# Design review: a nanobody against bacterial ribosomal protein bS16

The target is small ribosomal subunit protein bS16 from Pseudomonadota; the binder is a nanobody. Residues are numbered sequentially along each chain.

Target sequence: MVTIRLSRRGAKRAPFYQIVVTDSRARRDSGYIERIGFFNPVARGQETPLQIDLERVDHWLARGAATSDRVAQLVKQHRKQVAAAA

Starting nanobody: QVQLQESGGGLVQAGGSLRLSCAASGRTSILEAMGWFRQAPGKEREFVAAVRWKGGNTYYADSVKGRFTISRDNAKNTVFLQMNSLKPEDTAVYYCAGRPFDTNPESERFYAYWGKGTQVTVSS

Predicted structure:
């Protein structure tokens, strides 16, 4: 099953997440299909808190990919932000 | 967290040269590429140059190819932009940026860390 989820890359006290597309049946731990965004929950100053490639999200959702609950929330937030800026 | 600090901006006559520096500090191990963008008054920010950590590949906007060179000092997590044959059209605020992705470094979209910018002014 293909899933869009968060992959943690940050340190213990400095979380940083990549938003990744994975196949839950893949045997390799680093074997994600693609990286499609990032989420920095502690972003400040000149740091970008959230960026998602919504075209790639739509591509995978159309092919039956699942999203984790947190990714679903972030995608909804990002769509609203992009729509407001247009 | 990653902090980016630009230096080397200033006023220069057309045909002159400047060298910009950008020092990365903090949790720099998440960076996979760094680059330079610029924004002239009343215009959108545009890509100038980038370098990947892995492999050292460099990328340039067509408008600066042959005049600008990006390089890095691996030991200090510092990138440089050597700007030669400067034109008045190069006048802008130049921003250093870092990304946790090494793909498509010409795209502003996935740069997660930004400097505050340094002014470059090229007089005629």
């Amino acid at each position: 099953m293909v899933t869009i989820r968060l992959s943690r890359r940050g340190a213990k006290r400095a979380p940083f997440y990549q938003i990744v597309v994975t196949d839950s049946r893949a045997r390799r731990d680093s074997g994600y299909i693609e990286r499609i965004g990032f989420f920095n929950p502690v972003a400040r100053g000149q740091e970008t808190p959230l960026q998602i490639d919504l075209e790639r999200v739509d591509h995978w959702l159309a092919r039956g990919a699942a999203t984790s609950d947190r990714v679903a929330q972030l995608v909804k937030q990002h769509r609203k932000q992009v729509a407001a800026a247009a | 967290q990653v902090q980016l600090q630009e230096s080397g901006g200033g006023l220069v006559q057309a045909g002159g040269s400047l060298r910009l520096s950008c020092a990365a500090s903090g949790r720099t191990s998440i960076l996979e590429a760094m680059g330079w963008f610029r924004q002239a008054p009343g215009k959108e920010r545009e890509f100038v140059a980038a370098v990947r950590w892995k492999g050292g590949n460099t990328y340039y906007a067509d408008s600066v190819k042959g005049r600008f060179t990006i390089s890095r000092d691996n030991a200090k997590n510092t990138v440089f932009l050597q700007m030669n044959s400067l034109k008045p059209e190069d006048t802008a605020v130049y921003y250093c940026a870092g990304r946790p992705f090494d793909t498509n470094p010409e795209s502003e979209r996935f740069y997660a860390y930004w400097g505050k910018g340094t002014q470059v002014t090229v007089s005629s």

Nothing here has been tested at the bench: the structures and the effects on binding are all computed.

## Round 1: Y111I

Y111I is likely an improvement, by the model's estimate. Residue 111 sits late in the binder's CDR3. In the starting design Tyr111 only grazes the target's Phe38 and Thr48. Ile111 makes a backbone hydrogen bond to Thr48, while the neighbouring binder residue Phe110 gains one to Gln51 and Ala112 comes up against Phe16. Since the new bonds run through the backbone, the benefit probably lies in how the loop settles rather than in what the isoleucine side chain touches. Y111I joins the reference.

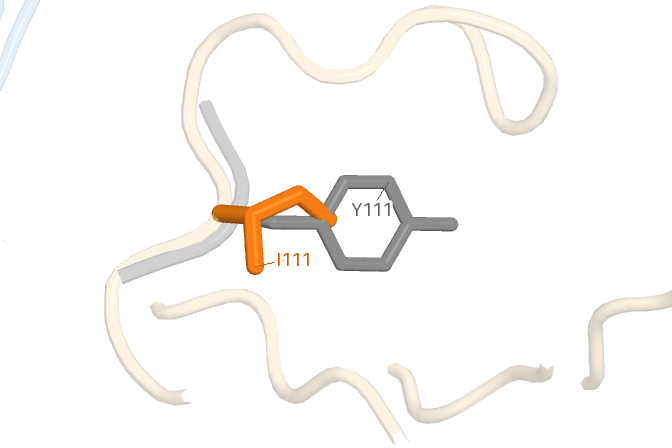
Close-up of Y111I, with the old side chain in gray and the new one in orange; target residues would be blue, but none is close enough to be drawn. Dashes in these pictures mark polar contacts in a single prediction; the description keeps to bonds found in a majority of the models.

## Round 2: P100L + F101L + E108S

The P100L + F101L + E108S variant — drop; it is predicted to bind the target much worse. All three positions are in CDR3. In the reference, Pro100 rests against the target's Phe16 and Phe38 and makes a backbone hydrogen bond to Gln18. Phe101 covers Gln18, Arg35, Gly37 and Phe38, and Glu108 lies at the margin near Gln51. The model cannot place the variant reliably, so its new contacts are unknown. Losing the aromatic ring at 101 may contribute, but the three mutations cannot be separated. The reference stands.

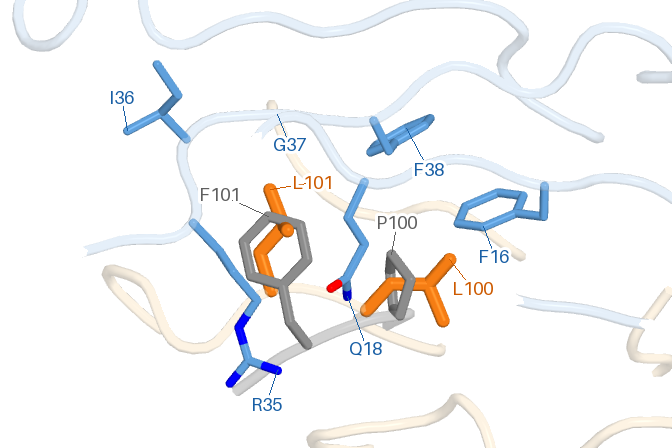
Close-up of F101L and P100L, with the target's Phe16, Gln18, Arg35, Ile36, Gly37 and Phe38.

## Round 3: I111L

In the I111L variant, the binder's predicted hold on the target is far weaker. Ile111 contributes a backbone hydrogen bond to the target's Thr48, and no dependable pose shows whether Leu111 keeps it. Leucine matches isoleucine in size and greasiness, so neither property explains the loss. What differs is where the side chain branches, and this stretch of CDR3 may be sensitive to that shape. Ile111 stays.

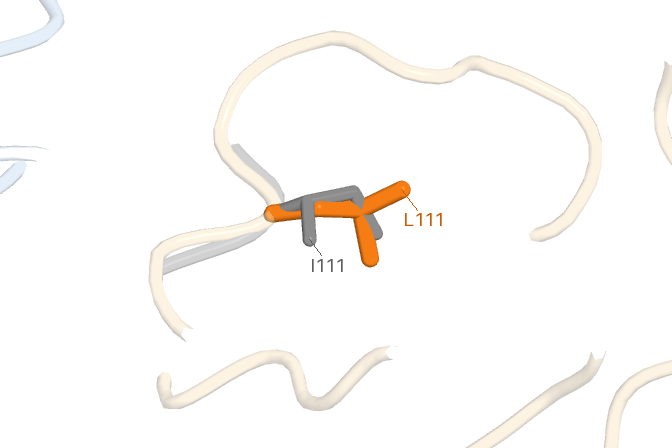
Close-up of I111L, with the variant laid onto the earlier design's pose and no target residue close enough to be drawn.

## Round 4: P100A + F110L + I111Y

Affinity annotation (P100A + F110L + I111Y): a large predicted decline from the running best. The third mutation restores the starting design's tyrosine. Pro100 touches the target's Phe16 and Phe38, and Phe110 spans Ile36, Gly37, Phe38, Gln51 and Asp53; both also make backbone hydrogen bonds, to Gln18 and Gln51 respectively. The variant's own contacts cannot be read with confidence. Smaller side chains at 100 and 110 would be expected to cover less of this surface, though the round does not say which mutation costs most. None is kept.

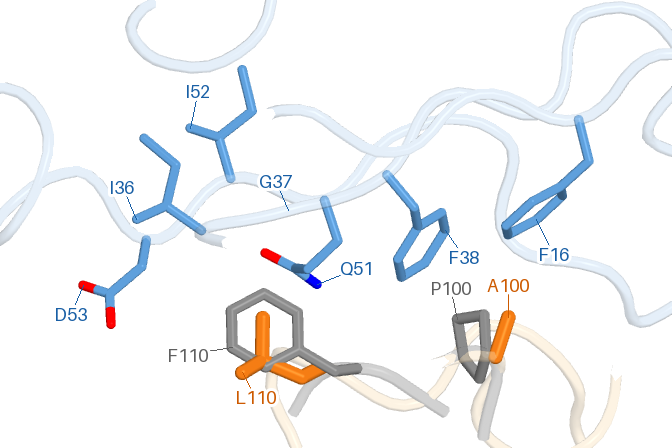
Close-up of F110L and P100A, with the target's Phe16, Ile36, Gly37, Phe38, Gln51, Ile52 and Asp53.

## Round 5: R27S + P100L + F101G

Think of R27S + P100L + F101G as a steep downgrade to binding, as far as the model can tell. Arg27, in CDR1, lies against the target's Ala14, and its side chain hydrogen-bonds to that residue's backbone. Pro100 and Phe101 hold the CDR3 contacts described in round 2. No trustworthy pose exists for the variant. Glycine has no side chain with which to replace the phenylalanine, a plausible part of the damage, but the blame remains shared. The reference is unchanged.

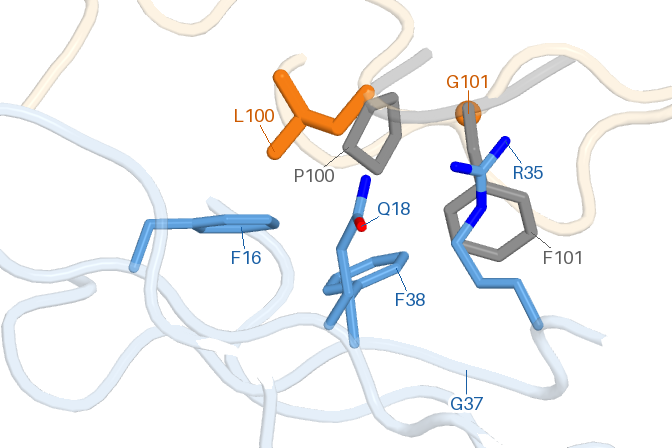
Close-up of P100L and F101G, with the target's Phe16, Gln18, Arg35, Gly37 and Phe38.

## Round 6: F101W

F101W is likely a wash, on the model's reckoning. Trp101 keeps the phenylalanine's contacts with the target's Gln18, Arg35, Gly37 and Phe38 and adds Ile36. Meanwhile the binder's Phe110 loses its own contact with Ile36 and its backbone hydrogen bond to Gln51. The larger ring seems to take over ground that Phe110 already covered, which would fit a gain and a loss that cancel. Phe101 remains in the reference.

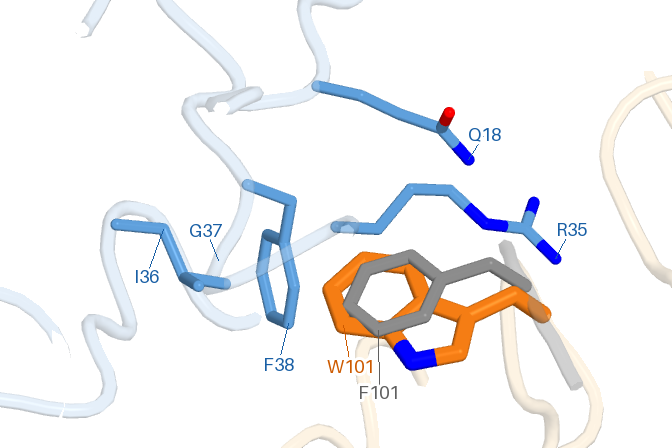
Close-up of F101W, with the target's Gln18, Arg35, Ile36, Gly37 and Phe38.

## Round 7: P100F

The P100F variant — drop; it is predicted to bind the target worse. This is position 100 changed alone. Pro100 sits against the target's Phe16 and Phe38 and makes a backbone hydrogen bond to Gln18; where Phe100 would go is not confidently modelled. An aromatic side chain might seem at home beside two phenylalanines, but it is bulkier than proline, and the space here may not accommodate it. Pro100 stays.

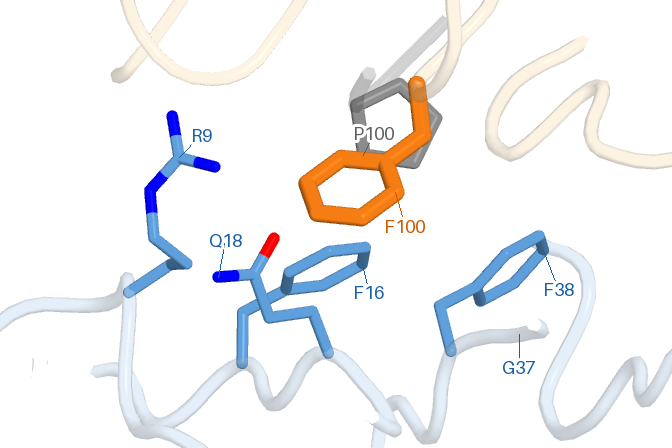
Close-up of P100F, with the target's Arg9, Phe16, Gln18, Gly37 and Phe38.

## Round 8: F110S

In the F110S variant, the binder's modelled hold on the target is weaker. Phe110 reaches across the target's Ile36, Gly37, Phe38, Gln51 and Asp53 from CDR3, with a backbone hydrogen bond to Gln51. The serine version has no reliable pose. Serine is small and polar, so it probably cannot fill the greasy contact that the aromatic ring makes. Phe110 is retained.

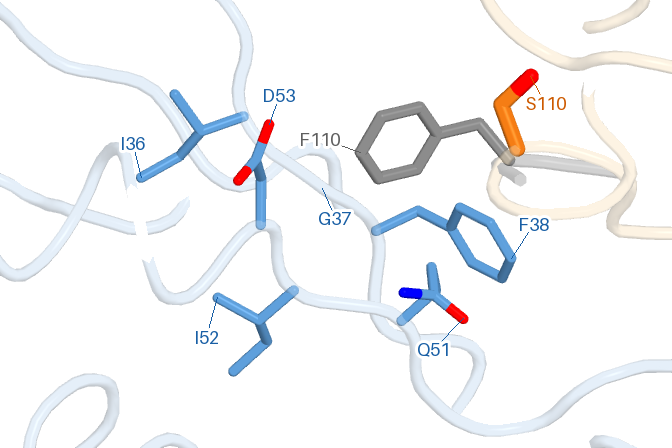
Close-up of F110S, with the target's Ile36, Gly37, Phe38, Gln51, Ile52 and Asp53.

## Round 9: R27G + F110Y + Y113V

Affinity annotation (R27G + F110Y + Y113V): a large predicted decline from the running best. The set removes Arg27's side-chain hydrogen bond to the backbone of the target's Ala14, adds a hydroxyl to the ring at 110, and trims Tyr113, which touches Phe16 and Glu47 from the end of CDR3. With no confident placement, the new contacts stay unknown. A polar group on the Phe110 ring may sit badly against Ile36 and Phe38, but nothing here isolates that effect. The reference holds.

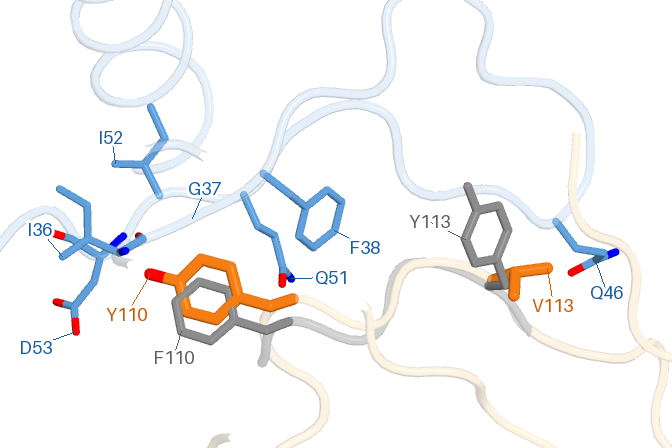
Close-up of F110Y and Y113V, with the variant laid onto the earlier design's pose and the target's Ile36, Gly37, Phe38, Gln46, Gln51, Ile52 and Asp53.

## Round 10: A112P

Think of A112P as a severe downgrade to binding, according to the prediction. Ala112 fits against the target's Phe16 and Phe38 and shares a backbone-to-backbone hydrogen bond with Thr48. The model finds no dependable pose for Pro112. Proline's ring stiffens the chain and takes away the backbone N–H, so it is likely a poor fit where the backbone itself is in contact. Ala112 stays.

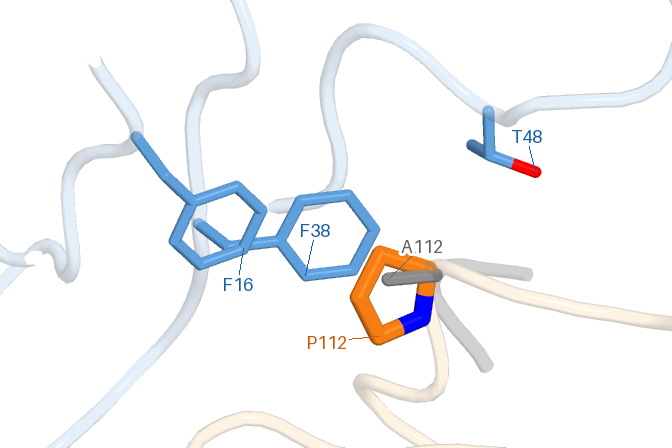
Close-up of A112P, with the target's Phe16, Phe38 and Thr48.

## Round 11: F110R

F110R is likely a serious setback in the model's view. The mutation swaps the aromatic ring over the target's Ile36, Gly37, Phe38, Gln51 and Asp53 for a long, positively charged side chain. Asp53 could in principle attract it, but Arg35 is also nearby, and the pose is too uncertain to show either. The likeliest reason is that charge is a poor substitute for a greasy ring against Ile36 and Phe38. Phe110 remains.

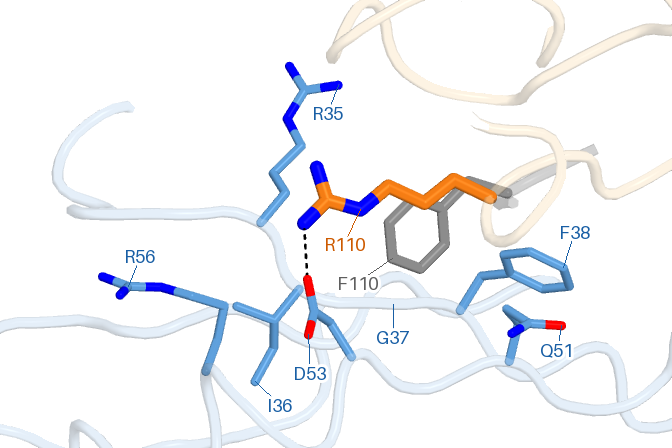
Close-up of F110R, with the target's Arg35, Ile36, Gly37, Phe38, Gln51, Asp53 and Arg56.

## Round 12: R109K

The R109K variant — no gain, no loss, in the model's estimate. Arg109 forms a salt bridge with the target's Asp53 from CDR3, and Lys109 does the same, with the same close contact. Both side chains are long and positively charged, which probably explains why they are interchangeable here. The reference keeps Arg109 for now.

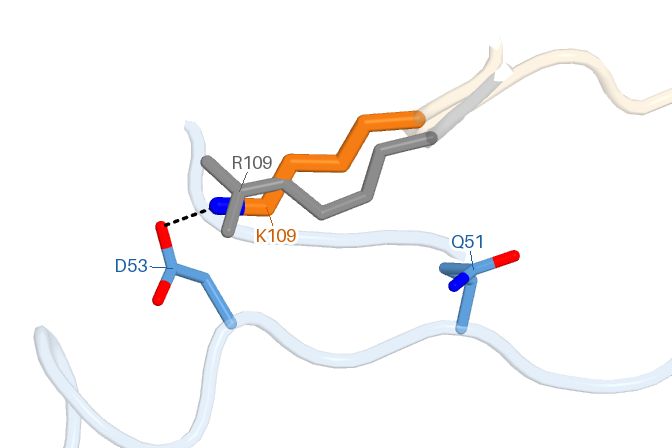
Close-up of R109K, with the target's Gln51 and Asp53.

## Round 13: F101V + A112P + Y113I

In the F101V + A112P + Y113I variant, the binder's predicted hold on the target is far weaker. Phe101 loses its ring, Ala112 becomes proline again, and Tyr113, which touches the target's Phe16 and Glu47, becomes a smaller aliphatic residue. There is no confident pose to compare. A112P alone was enough for a large predicted loss in round 10, so it may account for much of this one; the round says little about the other two. Nothing is carried forward.

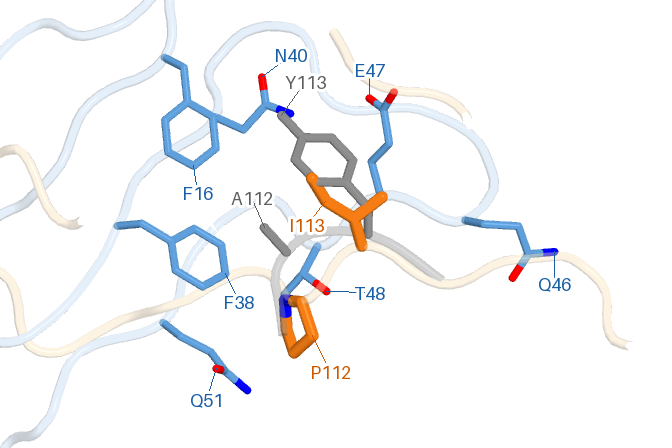
Close-up of A112P and Y113I, with the variant laid onto the earlier design's pose and the target's Phe16, Phe38, Asn40, Gln46, Glu47, Thr48 and Gln51.

## Round 14: D102Y

Affinity annotation (D102Y): no predicted departure from the running best. Asp102, in CDR3, has only marginal contact with the target's Arg35 in the reference, and so does Tyr102. Exchanging a negative charge for a neutral ring matters little, presumably because neither side chain engages the target closely. Asp102 stays in the reference.

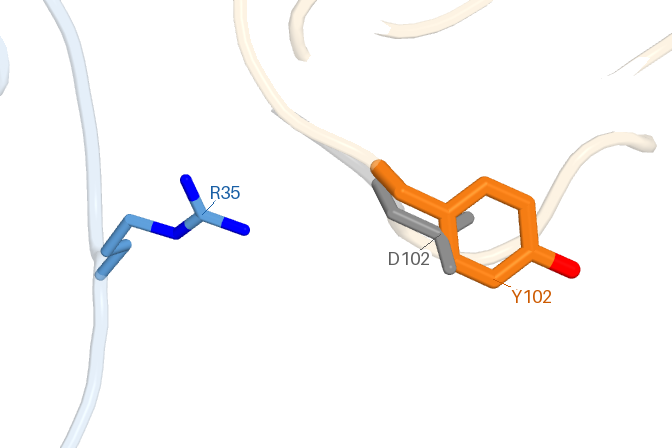
Close-up of D102Y, with the target's Arg35.

## Round 15: E108Q + R109Y + I111F

Think of E108Q + R109Y + I111F as a heavy downgrade to binding, again by prediction. Glu108 is peripheral, near the target's Gln51. Arg109 holds the salt bridge with Asp53, and Ile111 makes the backbone hydrogen bond to Thr48. The variant's pose is not reliable. Tyrosine carries no positive charge to pair with Asp53, a likely handicap, but the aromatic residue at 111 could be equally to blame. The reference is unchanged.

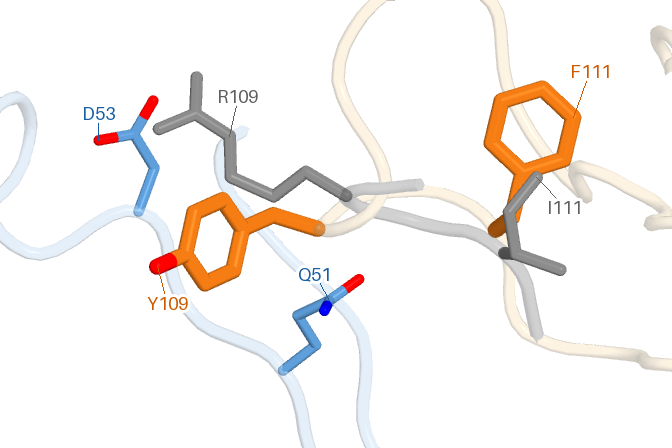
Close-up of R109Y and I111F, with the target's Gln51 and Asp53.

## Round 16: R27D + D102S + R109K

The combination R27D + D102S + R109K is likely an improvement, by computed affinity. Arg27's side chain bonded to the backbone of the target's Ala14; Asp27 instead lies against Gly10 and Ala11 and bonds to the backbone of Ala11. Ser102 remains marginal near Arg35, and Lys109 keeps the salt bridge with Asp53, while Phe110 loses its backbone hydrogen bond to Gln51. R109K was neutral alone, so the gain probably comes from elsewhere. An acidic residue at 27 suits a target segment rich in arginine and lysine, but R27D was never tried by itself. All three mutations enter the reference.

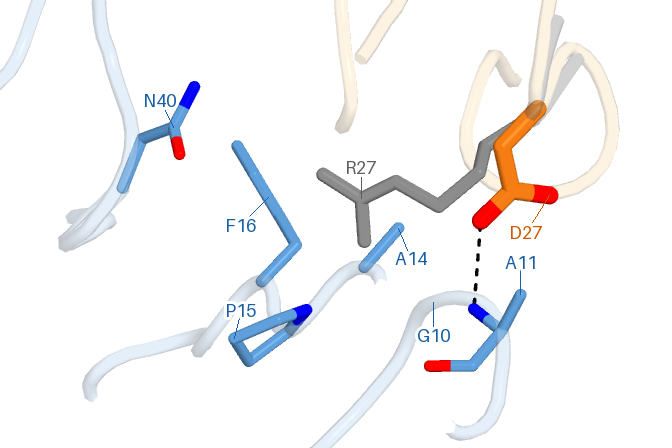
Close-up of R27D, with the target's Gly10, Ala11, Ala14, Pro15, Phe16 and Asn40.

## Round 17: Y113I

The Y113I variant — keeper; it is predicted to bind the target much better. Tyr113 touched the target's Phe16 and Glu47; Ile113 gives up Phe16, keeps Glu47 and adds Gln46. At the binder's N-terminus, Gln1 also gains contact with Arg44. The smaller side chain may let this edge of the binder sit more comfortably, but such modest exchanges do not fully explain so large a predicted gain. Y113I joins the reference.

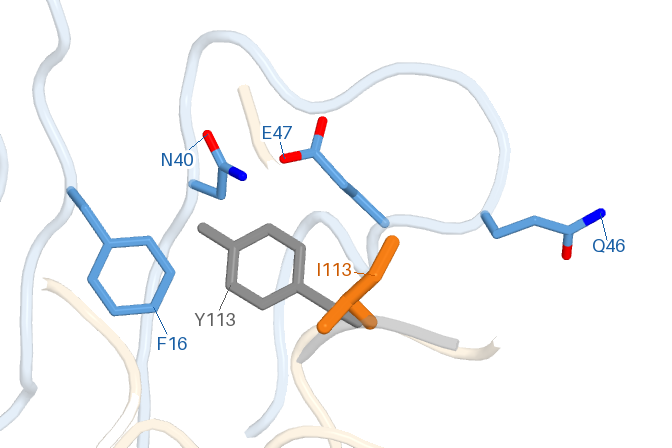
Close-up of Y113I, with the target's Phe16, Asn40, Gln46 and Glu47.

## Round 18: D27E

In the D27E variant, the binder's predicted hold on the target is unchanged. Asp27 makes a side-chain hydrogen bond to the backbone of the target's Ala11; Glu27 loses it and rests against Ala14 instead. The negative charge is the same, which may be why the longer side chain does equally well. Asp27 stays.

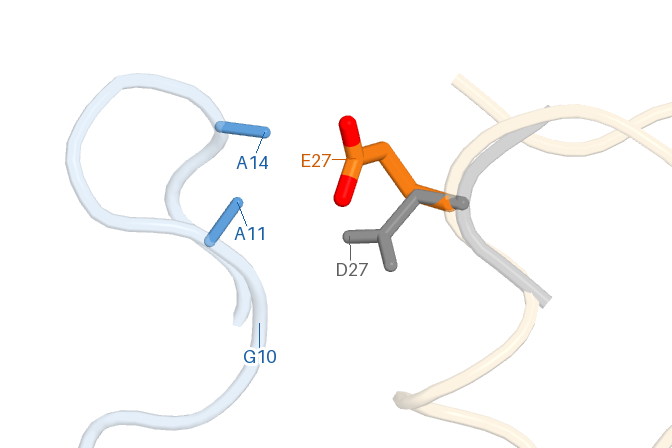
Close-up of D27E, with the target's Gly10, Ala11 and Ala14.

## The resulting design

The best design is the reference from round 17: the starting nanobody with R27D, D102S, R109K, Y111I and Y113I. It is predicted to bind far better than the start, with moderate confidence in its modelled interface.

Final nanobody: QVQLQESGGGLVQAGGSLRLSCAASGDTSILEAMGWFRQAPGKEREFVAAVRWKGGNTYYADSVKGRFTISRDNAKNTVFLQMNSLKPEDTAVYYCAGRPFSTNPESEKFIAIWGKGTQVTVSS

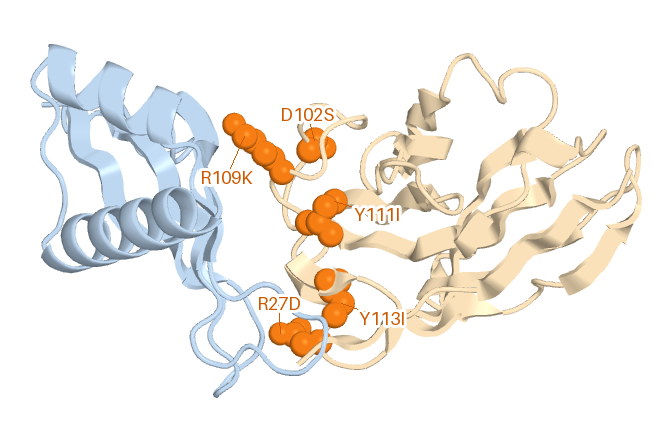
The whole final complex, with the target in pale blue, the binder in pale orange and the side chains that differ from the start as orange spheres.

## What this target wants from a binder

The predictions favor a CDR3 that lays aromatic and compact greasy side chains over the target's Phe16, Ile36, Gly37 and Phe38, while its backbone bonds to Gln18 and Thr48.

Position 110 wants phenylalanine: serine and arginine each lose on their own. Position 101 wants a large aromatic, with phenylalanine and tryptophan equivalent; smaller residues there failed only in combinations. Proline is the best choice seen at 100, where phenylalanine alone is worse.

Isoleucine is favored at 111, over tyrosine and even leucine, and at 113, where it replaces tyrosine with a large gain. Position 112 should stay alanine; proline there is strongly disfavored.

Charge matters at the edges. Position 109 wants a positive side chain, arginine or lysine, facing Asp53. Position 27 appears to suit an acidic one, aspartate or glutamate, though the switch from arginine was only seen alongside other mutations. Glu32 pairs with the target's Arg35 and was never varied, so keeping it is the cautious choice. Position 102 looks tolerant, and 108 remains unresolved.

Above all, avoid putting polar or charged groups in place of Phe110, and avoid stiffening the backbone at 112.